Designing an antibody Fv against Pcc1

The target was transcription factor Pcc1 from the DPANN group, possibly just one domain of the protein. Its site was made of helical surface, carrying both hydrophobic and charged side chains, and an adjoining loop.

Target sequence: MKFRSKLSVYDDPATLHNVFSPEIEERARSQVSLKKAKGHVEFDIKADDAVAFRATVNSLMKLLLVFEKMKVLADGK

Starting Fv, heavy and light variable domains: VH: EVQLVESGGGLVQPGGSLRLSCAASGFTIKFKSMSWVRQAPGKGLEWVANITPDGGEKYYLDSLKGRFTISRDNAKNSLYLQMNSLRAEDTAVYYCARLHTLFDPNGEPWGQGTLVTVSS VL: DIQMTQSPSSLSASVGDRVTITCRASQGIVINLAWYQQKPGKAPKLLLYAVMLLQSGVPSRFSGSGSGTDFTLTISSLQPEDFATYYCQQHRQSPYTFGQGTKVEIK

A model of the two together, with the target as the first chain:
Amino acid sequence: MKFRSKLSVYDDPATLHNVFSPEIEERARSQVSLKKAKGHVEFDIKADDAVAFRATVNSLMKLLLVFEKMKVLADGK
Amino acid sequence: EVQLVESGGGLVQPGGSLRLSCAASGFTIKFKSMSWVRQAPGKGLEWVANITPDGGEKYYLDSLKGRFTISRDNAKNSLYLQMNSLRAEDTAVYYCARLHTLFDPNGEPWGQGTLVTVSS
Amino acid sequence: DIQMTQSPSSLSASVGDRVTITCRASQGIVINLAWYQQKPGKAPKLLLYAVMLLQSGVPSRFSGSGSGTDFTLTISSLQPEDFATYYCQQHRQSPYTFGQGTKVEIK
């Protein structure tokens, strides 16, 4: 069973792409690719099984939660 | 067991050359950026160089450009550092490491280090 | 290049103390900040990544915080095995610089 998903993050695409681009690597059973678009960034996630898919999405979401928190702190709001 | 093992360190005179090797086992380096980090005796950590998974991009500490060359052989699961025109200030323990902190859920392996001593 | 400056360079503390180590970047860092622990004769060990995320197997007494250019590592209740040297590192841009280190010694 193979999985594919696209996650669009509507935020500062230049910063998101710059922060995450060096850290996006292929894995043995999964892969993440990153595309900067106007007004958002797209994370295209592929995995060979459900365990690999869940692990990849969880890791990405943990990083996105930290990014959101850091942006709120920087904005002072 | 995930392991990185450095070799090739030793005593060399100023102006000399050494080639360090790092053999990986328990994982493949093919999909990973790899780094060399050094530590002079009694001093802090200093990043030396980094190489992308396909070897297409190489990055160095500015003061080492032209003297040090990082390379990899993914088929042999190995990382290398060629050090030329060695100086006394290059004396350090050299670590091979996978420095990846944002999107790696299972730790960052470091080798045990290999000592390079540059002395007349 | 991004310079990383740690404070203090060393400190003495007792078991049970709360210890705070700071790291200041010469330029803004978003989330590309890690903390390492190193004991004498050993390779460094990753403690935290992405400013505040604990690496697997690291005790919850370690925590990270900060934003912009100022970052903090906190040990809530110092244990005997925590006497070591601590380094911050940025992965925002090459060269991926380390701070100069903070040695935590027994009082």

All structures and binding outcomes here were computer predictions, and none was measured in an experiment. Numbering runs sequentially along each chain, not by an antibody scheme. Binder residues are marked heavy or light, and unmarked residues belong to the target. Each step mutated the template, meaning the best design up to that point.

1. Heavy T101R replaced a CDR-H3 threonine that only grazed Glu23. Given this mutation, the variant was expected to surpass the template in binding. The arginine formed salt bridges with Glu23 and Glu25 and a hydrogen bond to the Pro22 backbone. Heavy Ser33 gained a hydrogen bond to Glu25, while heavy Lys32 lost its salt bridge there. A long, positive side chain probably reached acidic groups that threonine could not, and it was carried forward.

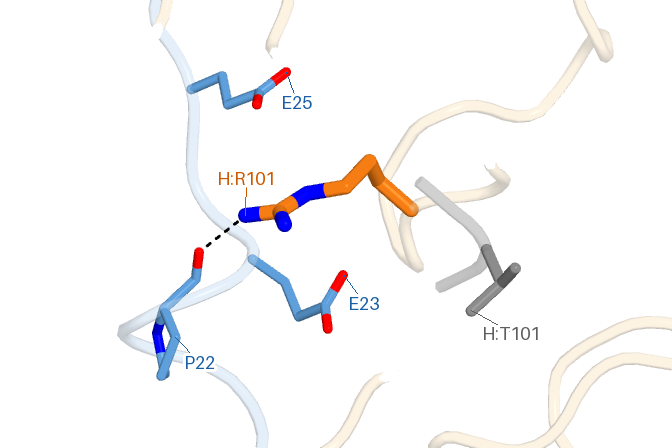
Heavy T101R with Pro22, Glu23 and Glu25, the old side chain in gray, the new one in orange and the target's residues in blue. In every panel, a dashed line is a polar contact in that particular model; some don't hold up in repeat predictions, and the text doesn't count them.

2. Heavy F31K was combined with light N32K+V51I+M52E. Heavy Phe31 had rested on Glu26 and Ala28, light Asn32 had hydrogen-bonded to Glu23, light Val51 had touched Met70, and light Met52 had lain against Val66 and Lys69. The set made predicted binding stronger and became the template. Heavy Lys31 paired with Glu26, light Glu52 with Lys69, and light Lys32 with Glu23, also hydrogen-bonding to the Val19 backbone. Light Ile51 leaned on Val66. Matching charges was the likely benefit, though no single mutation could be credited.

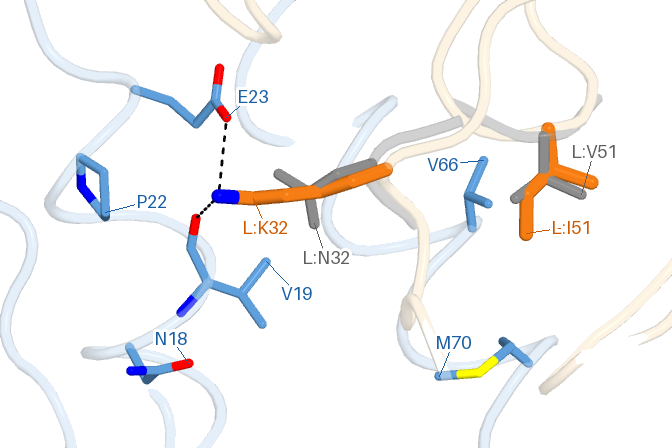
Light N32K+V51I with Val19, Glu23, Val66 and Met70.

3. Heavy L102A came with light Y49F+L53V+R92G. Heavy Leu102 had packed against Phe20, Glu23 and Leu63. Light Tyr49 had brushed Leu63, light Leu53 had covered Lys62 and Val66, and light Arg92 had hydrogen-bonded to Asn18. The predicted effect was strongly unfavorable, so the template stayed. Light Phe49 settled on Leu63, but heavy Ala102 no longer reached Phe20, light Val53 hardly met its partners, and light Gly92 lost Asn18. Shortening several contacting side chains together probably left the interface underfilled.

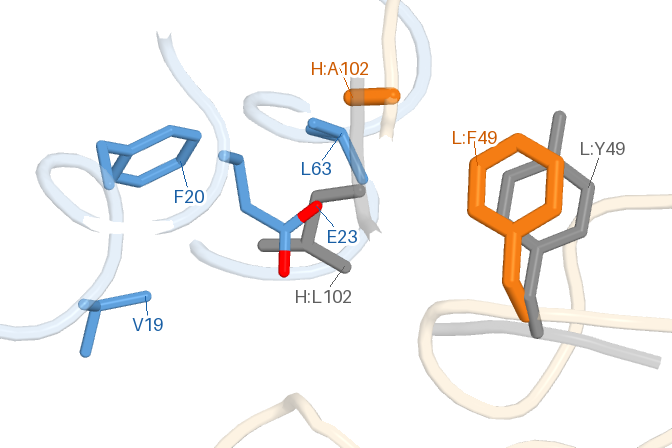
Heavy L102A and light Y49F with Val19, Phe20, Glu23 and Leu63.

4. Heavy S33G removed a serine that had hydrogen-bonded to Glu25 through both its side chain and its backbone. Once the mutation was made, the modelled binder gripped about as tightly as the template, which was retained. Glycine kept the backbone bond, and heavy Arg101 gained packing on Glu23. The hydroxyl seemed dispensable, perhaps because that arginine also engaged Glu25.

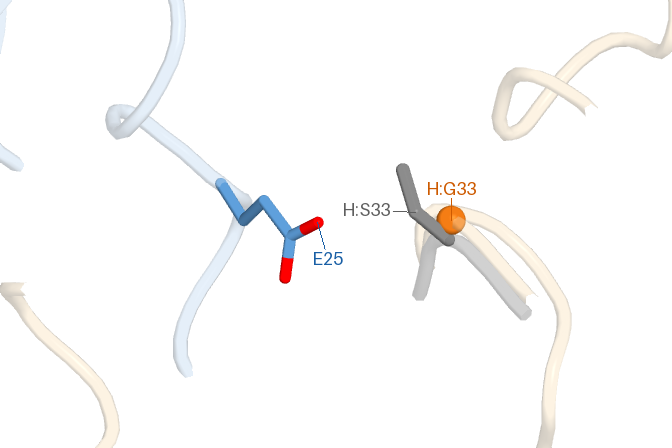
Heavy S33G beside Glu25.

5. Heavy F103Y was joined by light E52I+L53F. Heavy Phe103 had sat among Phe20, Glu23, Ile24, Leu60 and Leu63, with a backbone hydrogen bond to Arg27. Light Glu52 had paired with Lys69, and light Leu53 had touched Lys62 and Val66. In this variant, predicted recognition was far poorer than in the template, and it was dropped. No reliable binding arrangement emerged, so there were no new contacts to read. A hydroxyl in a mostly greasy pocket, the missing negative charge and the bulkier ring at light 53 were all possible causes.

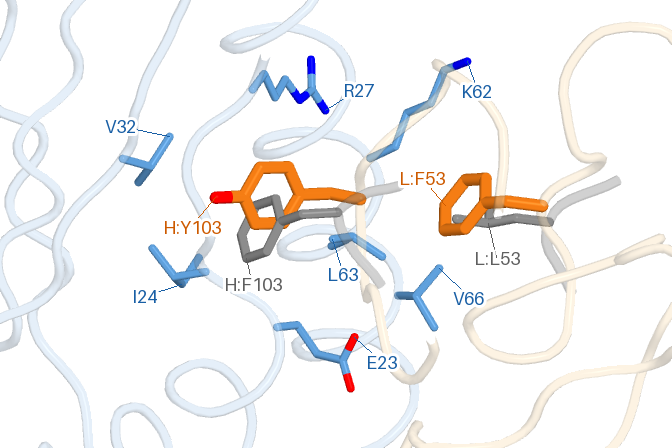
Heavy F103Y and light L53F with Ile24, Arg27, Lys62, Leu63 and Val66.

6. Heavy F103L changed the same pocket residue, alongside light V30Y+H91S. Light Val30 had contacted Val19, Phe67 and Met70, and light His91 had hydrogen-bonded to Glu23. Predicted affinity was roughly maintained, and the template did not change. Heavy Leu103 still met Glu23, Leu60 and Leu63 and kept the backbone bond to Arg27. Light Tyr30 traded Phe67 for Thr15, and light Ser91 made no lasting contact. The pocket apparently did not require an aromatic ring, though gains and losses might have cancelled.

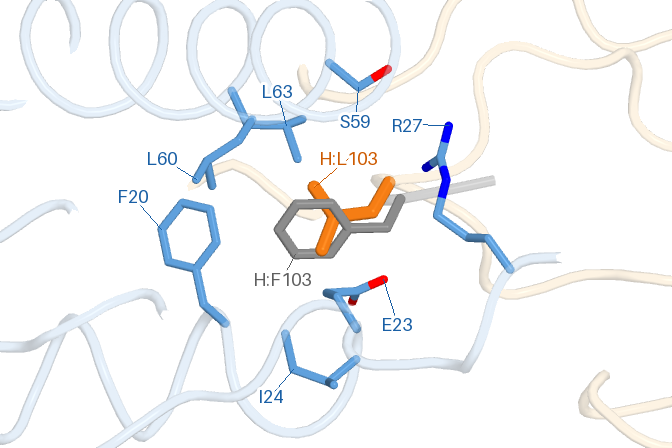
Heavy F103L with Phe20, Ile24, Arg27, Leu60 and Leu63.

7. Heavy R101P+L102Y went in with light I31V+I51F. Heavy Arg101 had held Pro22 and Glu25, and heavy Leu102 had touched Phe20, Glu23 and Leu63. Light Ile31 had packed against Leu63, Val66 and Phe67, and light Ile51 against Val66. Given these mutations, the variant was expected to fall far short of the template and was set aside. It could not be placed on the target with confidence. Proline removed the charge introduced in step 1 and may have distorted CDR-H3, while the new rings may have crowded the interface.

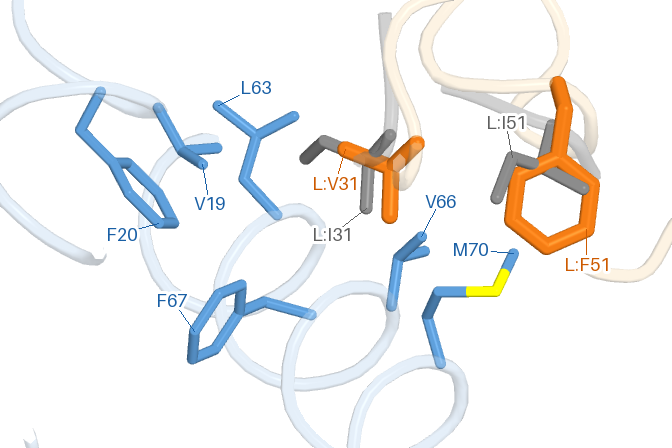
Light I31V+I51F with Val19, Leu63, Val66, Phe67 and Met70.

8. Heavy K31V and light K32I+E52K replaced the residues that had formed salt bridges with Glu26, Glu23 and Lys69, respectively. They made predicted binding much weaker and were not kept. The placement was again too uncertain to yield contacts. These mutations undid the charge matching of step 2 and put a positive residue where it could face Lys69, which plausibly explained the loss.

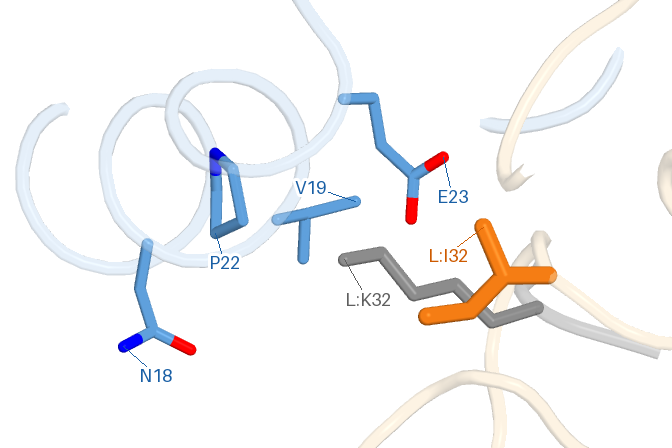
Light K32I, with the variant overlaid on the earlier design's pose, near Asn18, Val19, Pro22 and Glu23.

9. Heavy L99V+L102M+F103L altered CDR-H3 alone. Heavy Leu99 had made no persistent contact, while heavy Leu102 and Phe103 had shared Phe20, Glu23 and Leu63, the latter also reaching Ile24 and Leu60. The predicted effect was favorable, and this became the template. Heavy Met102 and Leu103 kept the backbone bonds to Glu23 and Arg27 and most of the packing, though both lost Phe20. Heavy Val99 stayed off the target. The contacts did not clearly explain the gain; the more flexible side chains may simply have fitted with less strain.

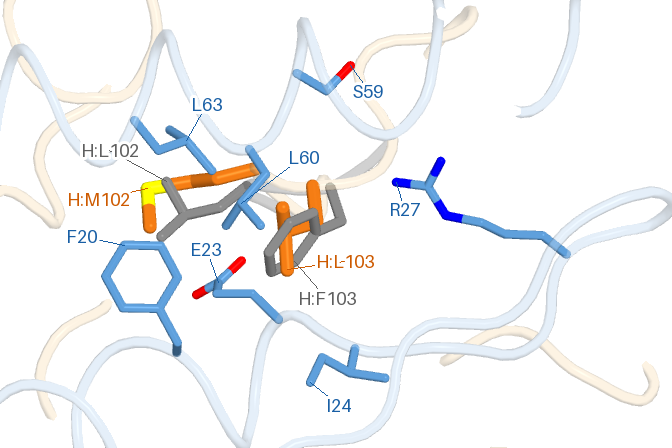
Heavy L102M+F103L with Phe20, Glu23, Ile24, Leu60 and Leu63.

10. Heavy D104N neutralized an aspartate that had only skimmed Arg27. With it in place, the binder was predicted to hold the target about as tightly as the template, and it was not adopted. Asparagine was equally peripheral, and light Ile31 lost its contact with Val19. The aspartate had formed no salt bridge with Arg27, so its charge probably contributed little.

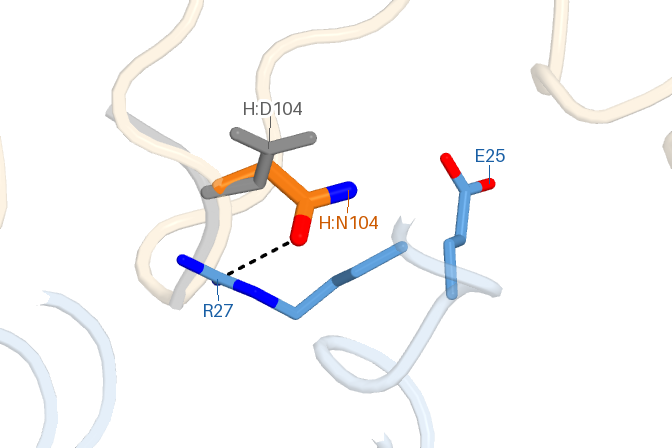
Heavy D104N near Glu25 and Arg27.

11. Heavy L103A was paired with light E52I+L53I. Heavy Leu103 had filled the space by Ile24, Leu60 and Leu63, light Glu52 had touched Val66 and paired with Lys69, and light Leu53 had lain on Lys62 and Val66. Modelled recognition was much poorer than in the template, which stood. Heavy Ala103 merely grazed Arg27 and Ser59, without the backbone bond. Both light isoleucines preserved the packing, but the Lys69 salt bridge vanished, as did the bond from light His91 to Glu23. The vacated pocket and lost ion pair were the likeliest causes.

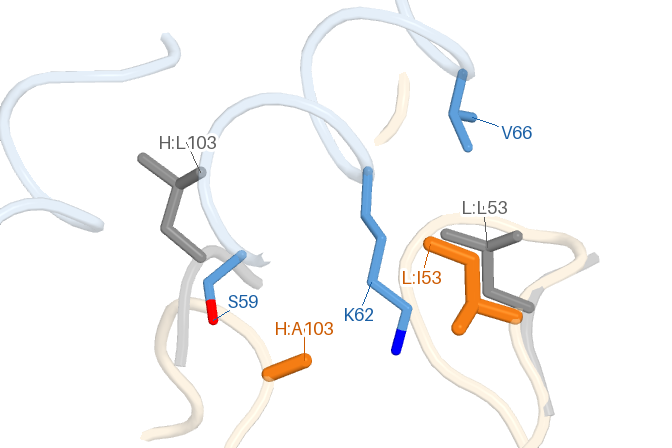
Heavy L103A and light L53I, with the old binder overlaid on the new pose, near Ser59, Lys62 and Val66.

12. Heavy R101N came with light Y49P+A50R. Heavy Arg101 had engaged Pro22, Glu23 and Glu25, while light Tyr49 had brushed Leu63 and light Ala50 had brushed Leu63 and Val66. Predicted affinity decreased sharply, so the template remained. Heavy Asn101 only packed against Glu23, heavy Ser33 lost its backbone bond to Glu25, and light Pro49 was out of contact. Light Arg50 did form a salt bridge with Glu23, but apparently this could not offset the looser hold on Glu25 or any distortion from the framework proline.

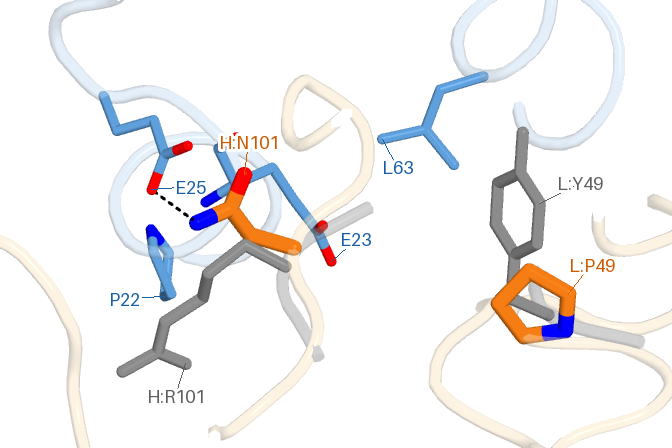
Heavy R101N and light Y49P with Pro22, Glu23, Glu25 and Leu63.

13. Heavy P53G+L103F was combined with light K32H. Heavy Pro53 had scarcely touched Glu25, heavy Leu103 had occupied the pocket, and light Lys32 had bonded to Val19 and Glu23. The variant was expected to fall well below the template in binding and was discarded. Heavy Phe103 kept the pocket contacts and added Arg27 and Val32. Light His32 reduced the Glu23 salt bridge to a hydrogen bond, heavy Gly53 lost touch, and heavy Ser33 lost its side-chain bond to Glu25. Since earlier templates had carried that phenylalanine, the lost charge or a floppier CDR-H2 seemed more likely to blame.

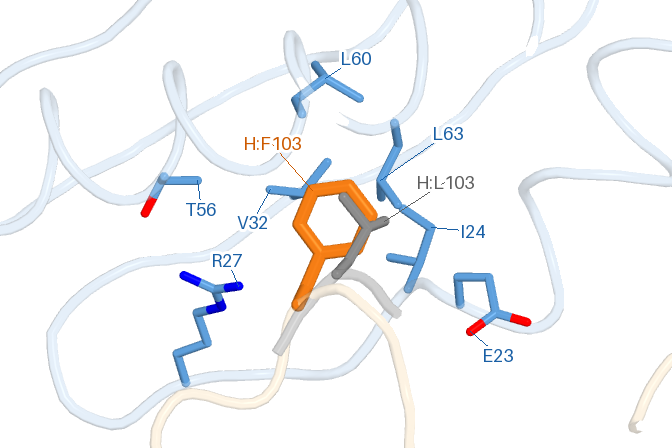
Heavy L103F with Ile24, Arg27, Val32, Leu60 and Leu63.

14. Heavy M102S accompanied light V30Y+H91S. Heavy Met102 had packed against Glu23 and Leu63, light Val30 against Val19 and Phe67, and light His91 had hydrogen-bonded to Glu23. These mutations made predicted binding weaker and were left behind. Heavy Ser102 retained its contacts and added a hydrogen bond to Glu23, while the light pair behaved much as in step 6. That earlier variant had broken even, so the small polar serine beside Leu63 was a reasonable suspect, although the backgrounds differed.

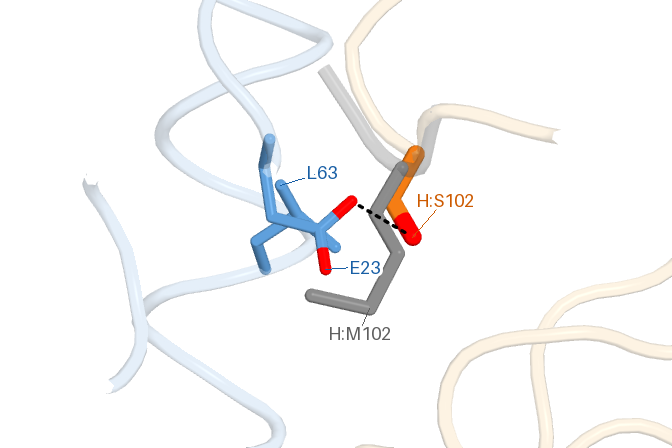
Heavy M102S with Glu23 and Leu63.

15. Heavy K32R+R101W+M102Y went in with light H91G. Heavy Lys32 had lain at the fringe of Glu25 and Glu26, heavy Arg101 had bonded to Pro22 and Glu25, and heavy Met102 and light His91 had both engaged Glu23. The computed effect was heavily unfavorable, and the template was kept. Heavy Trp101 rested on Pro22 and Glu23 without the polar bonds, and heavy Tyr102 retained only its backbone bond. Heavy Arg32 stayed marginal, light Gly91 lost contact, and heavy Ser33 let go of Glu25. Aromatic bulk seemed a poor substitute for charge along this acidic stretch.

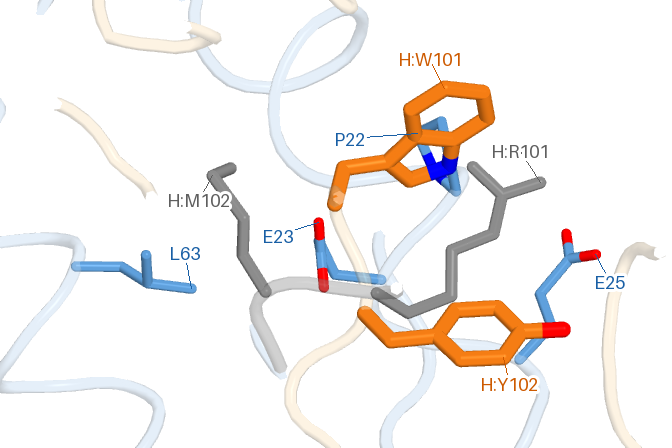
Heavy R101W+M102Y with Pro22, Glu23, Glu25 and Leu63.

16. Heavy S33T+R101D+L103V was joined by light V30I. Heavy Ser33 and Arg101 had both held Glu25, heavy Leu103 had filled the pocket, and light Val30 had touched Val19 and Phe67. Once these mutations were made, the modelled grip was far looser than the template's, and they were not kept. Heavy Asp101 put a negative charge near Glu25, heavy Thr33 lost contact, and heavy Val103 only skimmed Glu25 and Arg27. Light Ile30 kept the valine's partners. Charge repulsion and an unfilled pocket probably acted together.

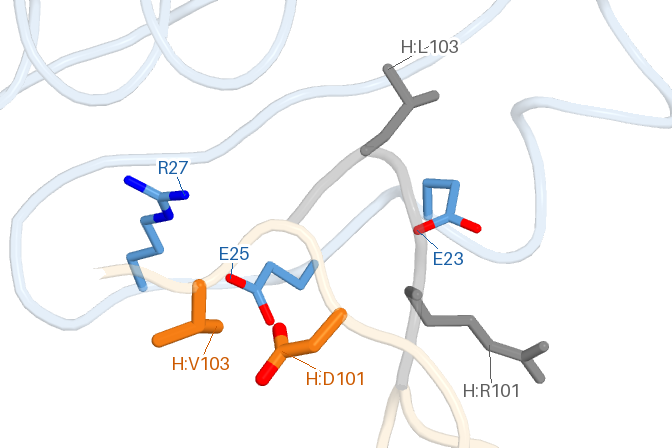
Heavy R101D+L103V, with the old binder overlaid on the new pose, near Glu23, Glu25 and Arg27.

The best design overall came from step 9 and carried heavy F31K+L99V+T101R+L102M+F103L and light N32K+V51I+M52E. It was predicted to bind far better than the starting Fv, with a confidently modelled interface.

Final sequence: VH: EVQLVESGGGLVQPGGSLRLSCAASGFTIKKKSMSWVRQAPGKGLEWVANITPDGGEKYYLDSLKGRFTISRDNAKNSLYLQMNSLRAEDTAVYYCARVHRMLDPNGEPWGQGTLVTVSS VL: DIQMTQSPSSLSASVGDRVTITCRASQGIVIKLAWYQQKPGKAPKLLLYAIELLQSGVPSRFSGSGSGTDFTLTISSLQPEDFATYYCQQHRQSPYTFGQGTKVEIK

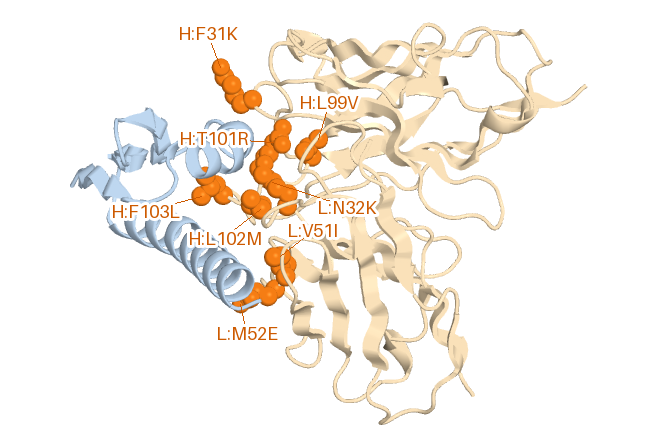
The whole final complex, with the target in pale blue, the binder in pale orange and side chains that differ from the start as orange spheres.

For this target, the predictions favored positive side chains facing Glu23, Glu25 and Glu26. Arginine at heavy 101 had the clearest support, as the only improvement made by a lone mutation. Lysines at heavy 31 and light 32, and glutamate at light 52 opposite Lys69, were supported as a group.

They also favored sizeable hydrophobic residues at heavy 102 and 103, against Leu63 and in the Ile24 and Leu60 pocket, with backbone bonds to Glu23 and Arg27. Methionine followed by leucine did best, and leucine followed by phenylalanine also served. Aliphatic residues at light 30, 31, 51 and 53 covered Val19, Val66, Phe67 and Met70. The hydroxyl at heavy 33 and the charge at heavy 104 mattered little.

The changes to avoid, though seen only in combinations, were removing or reversing the matched charges and putting small residues or tyrosine at heavy 102 or 103.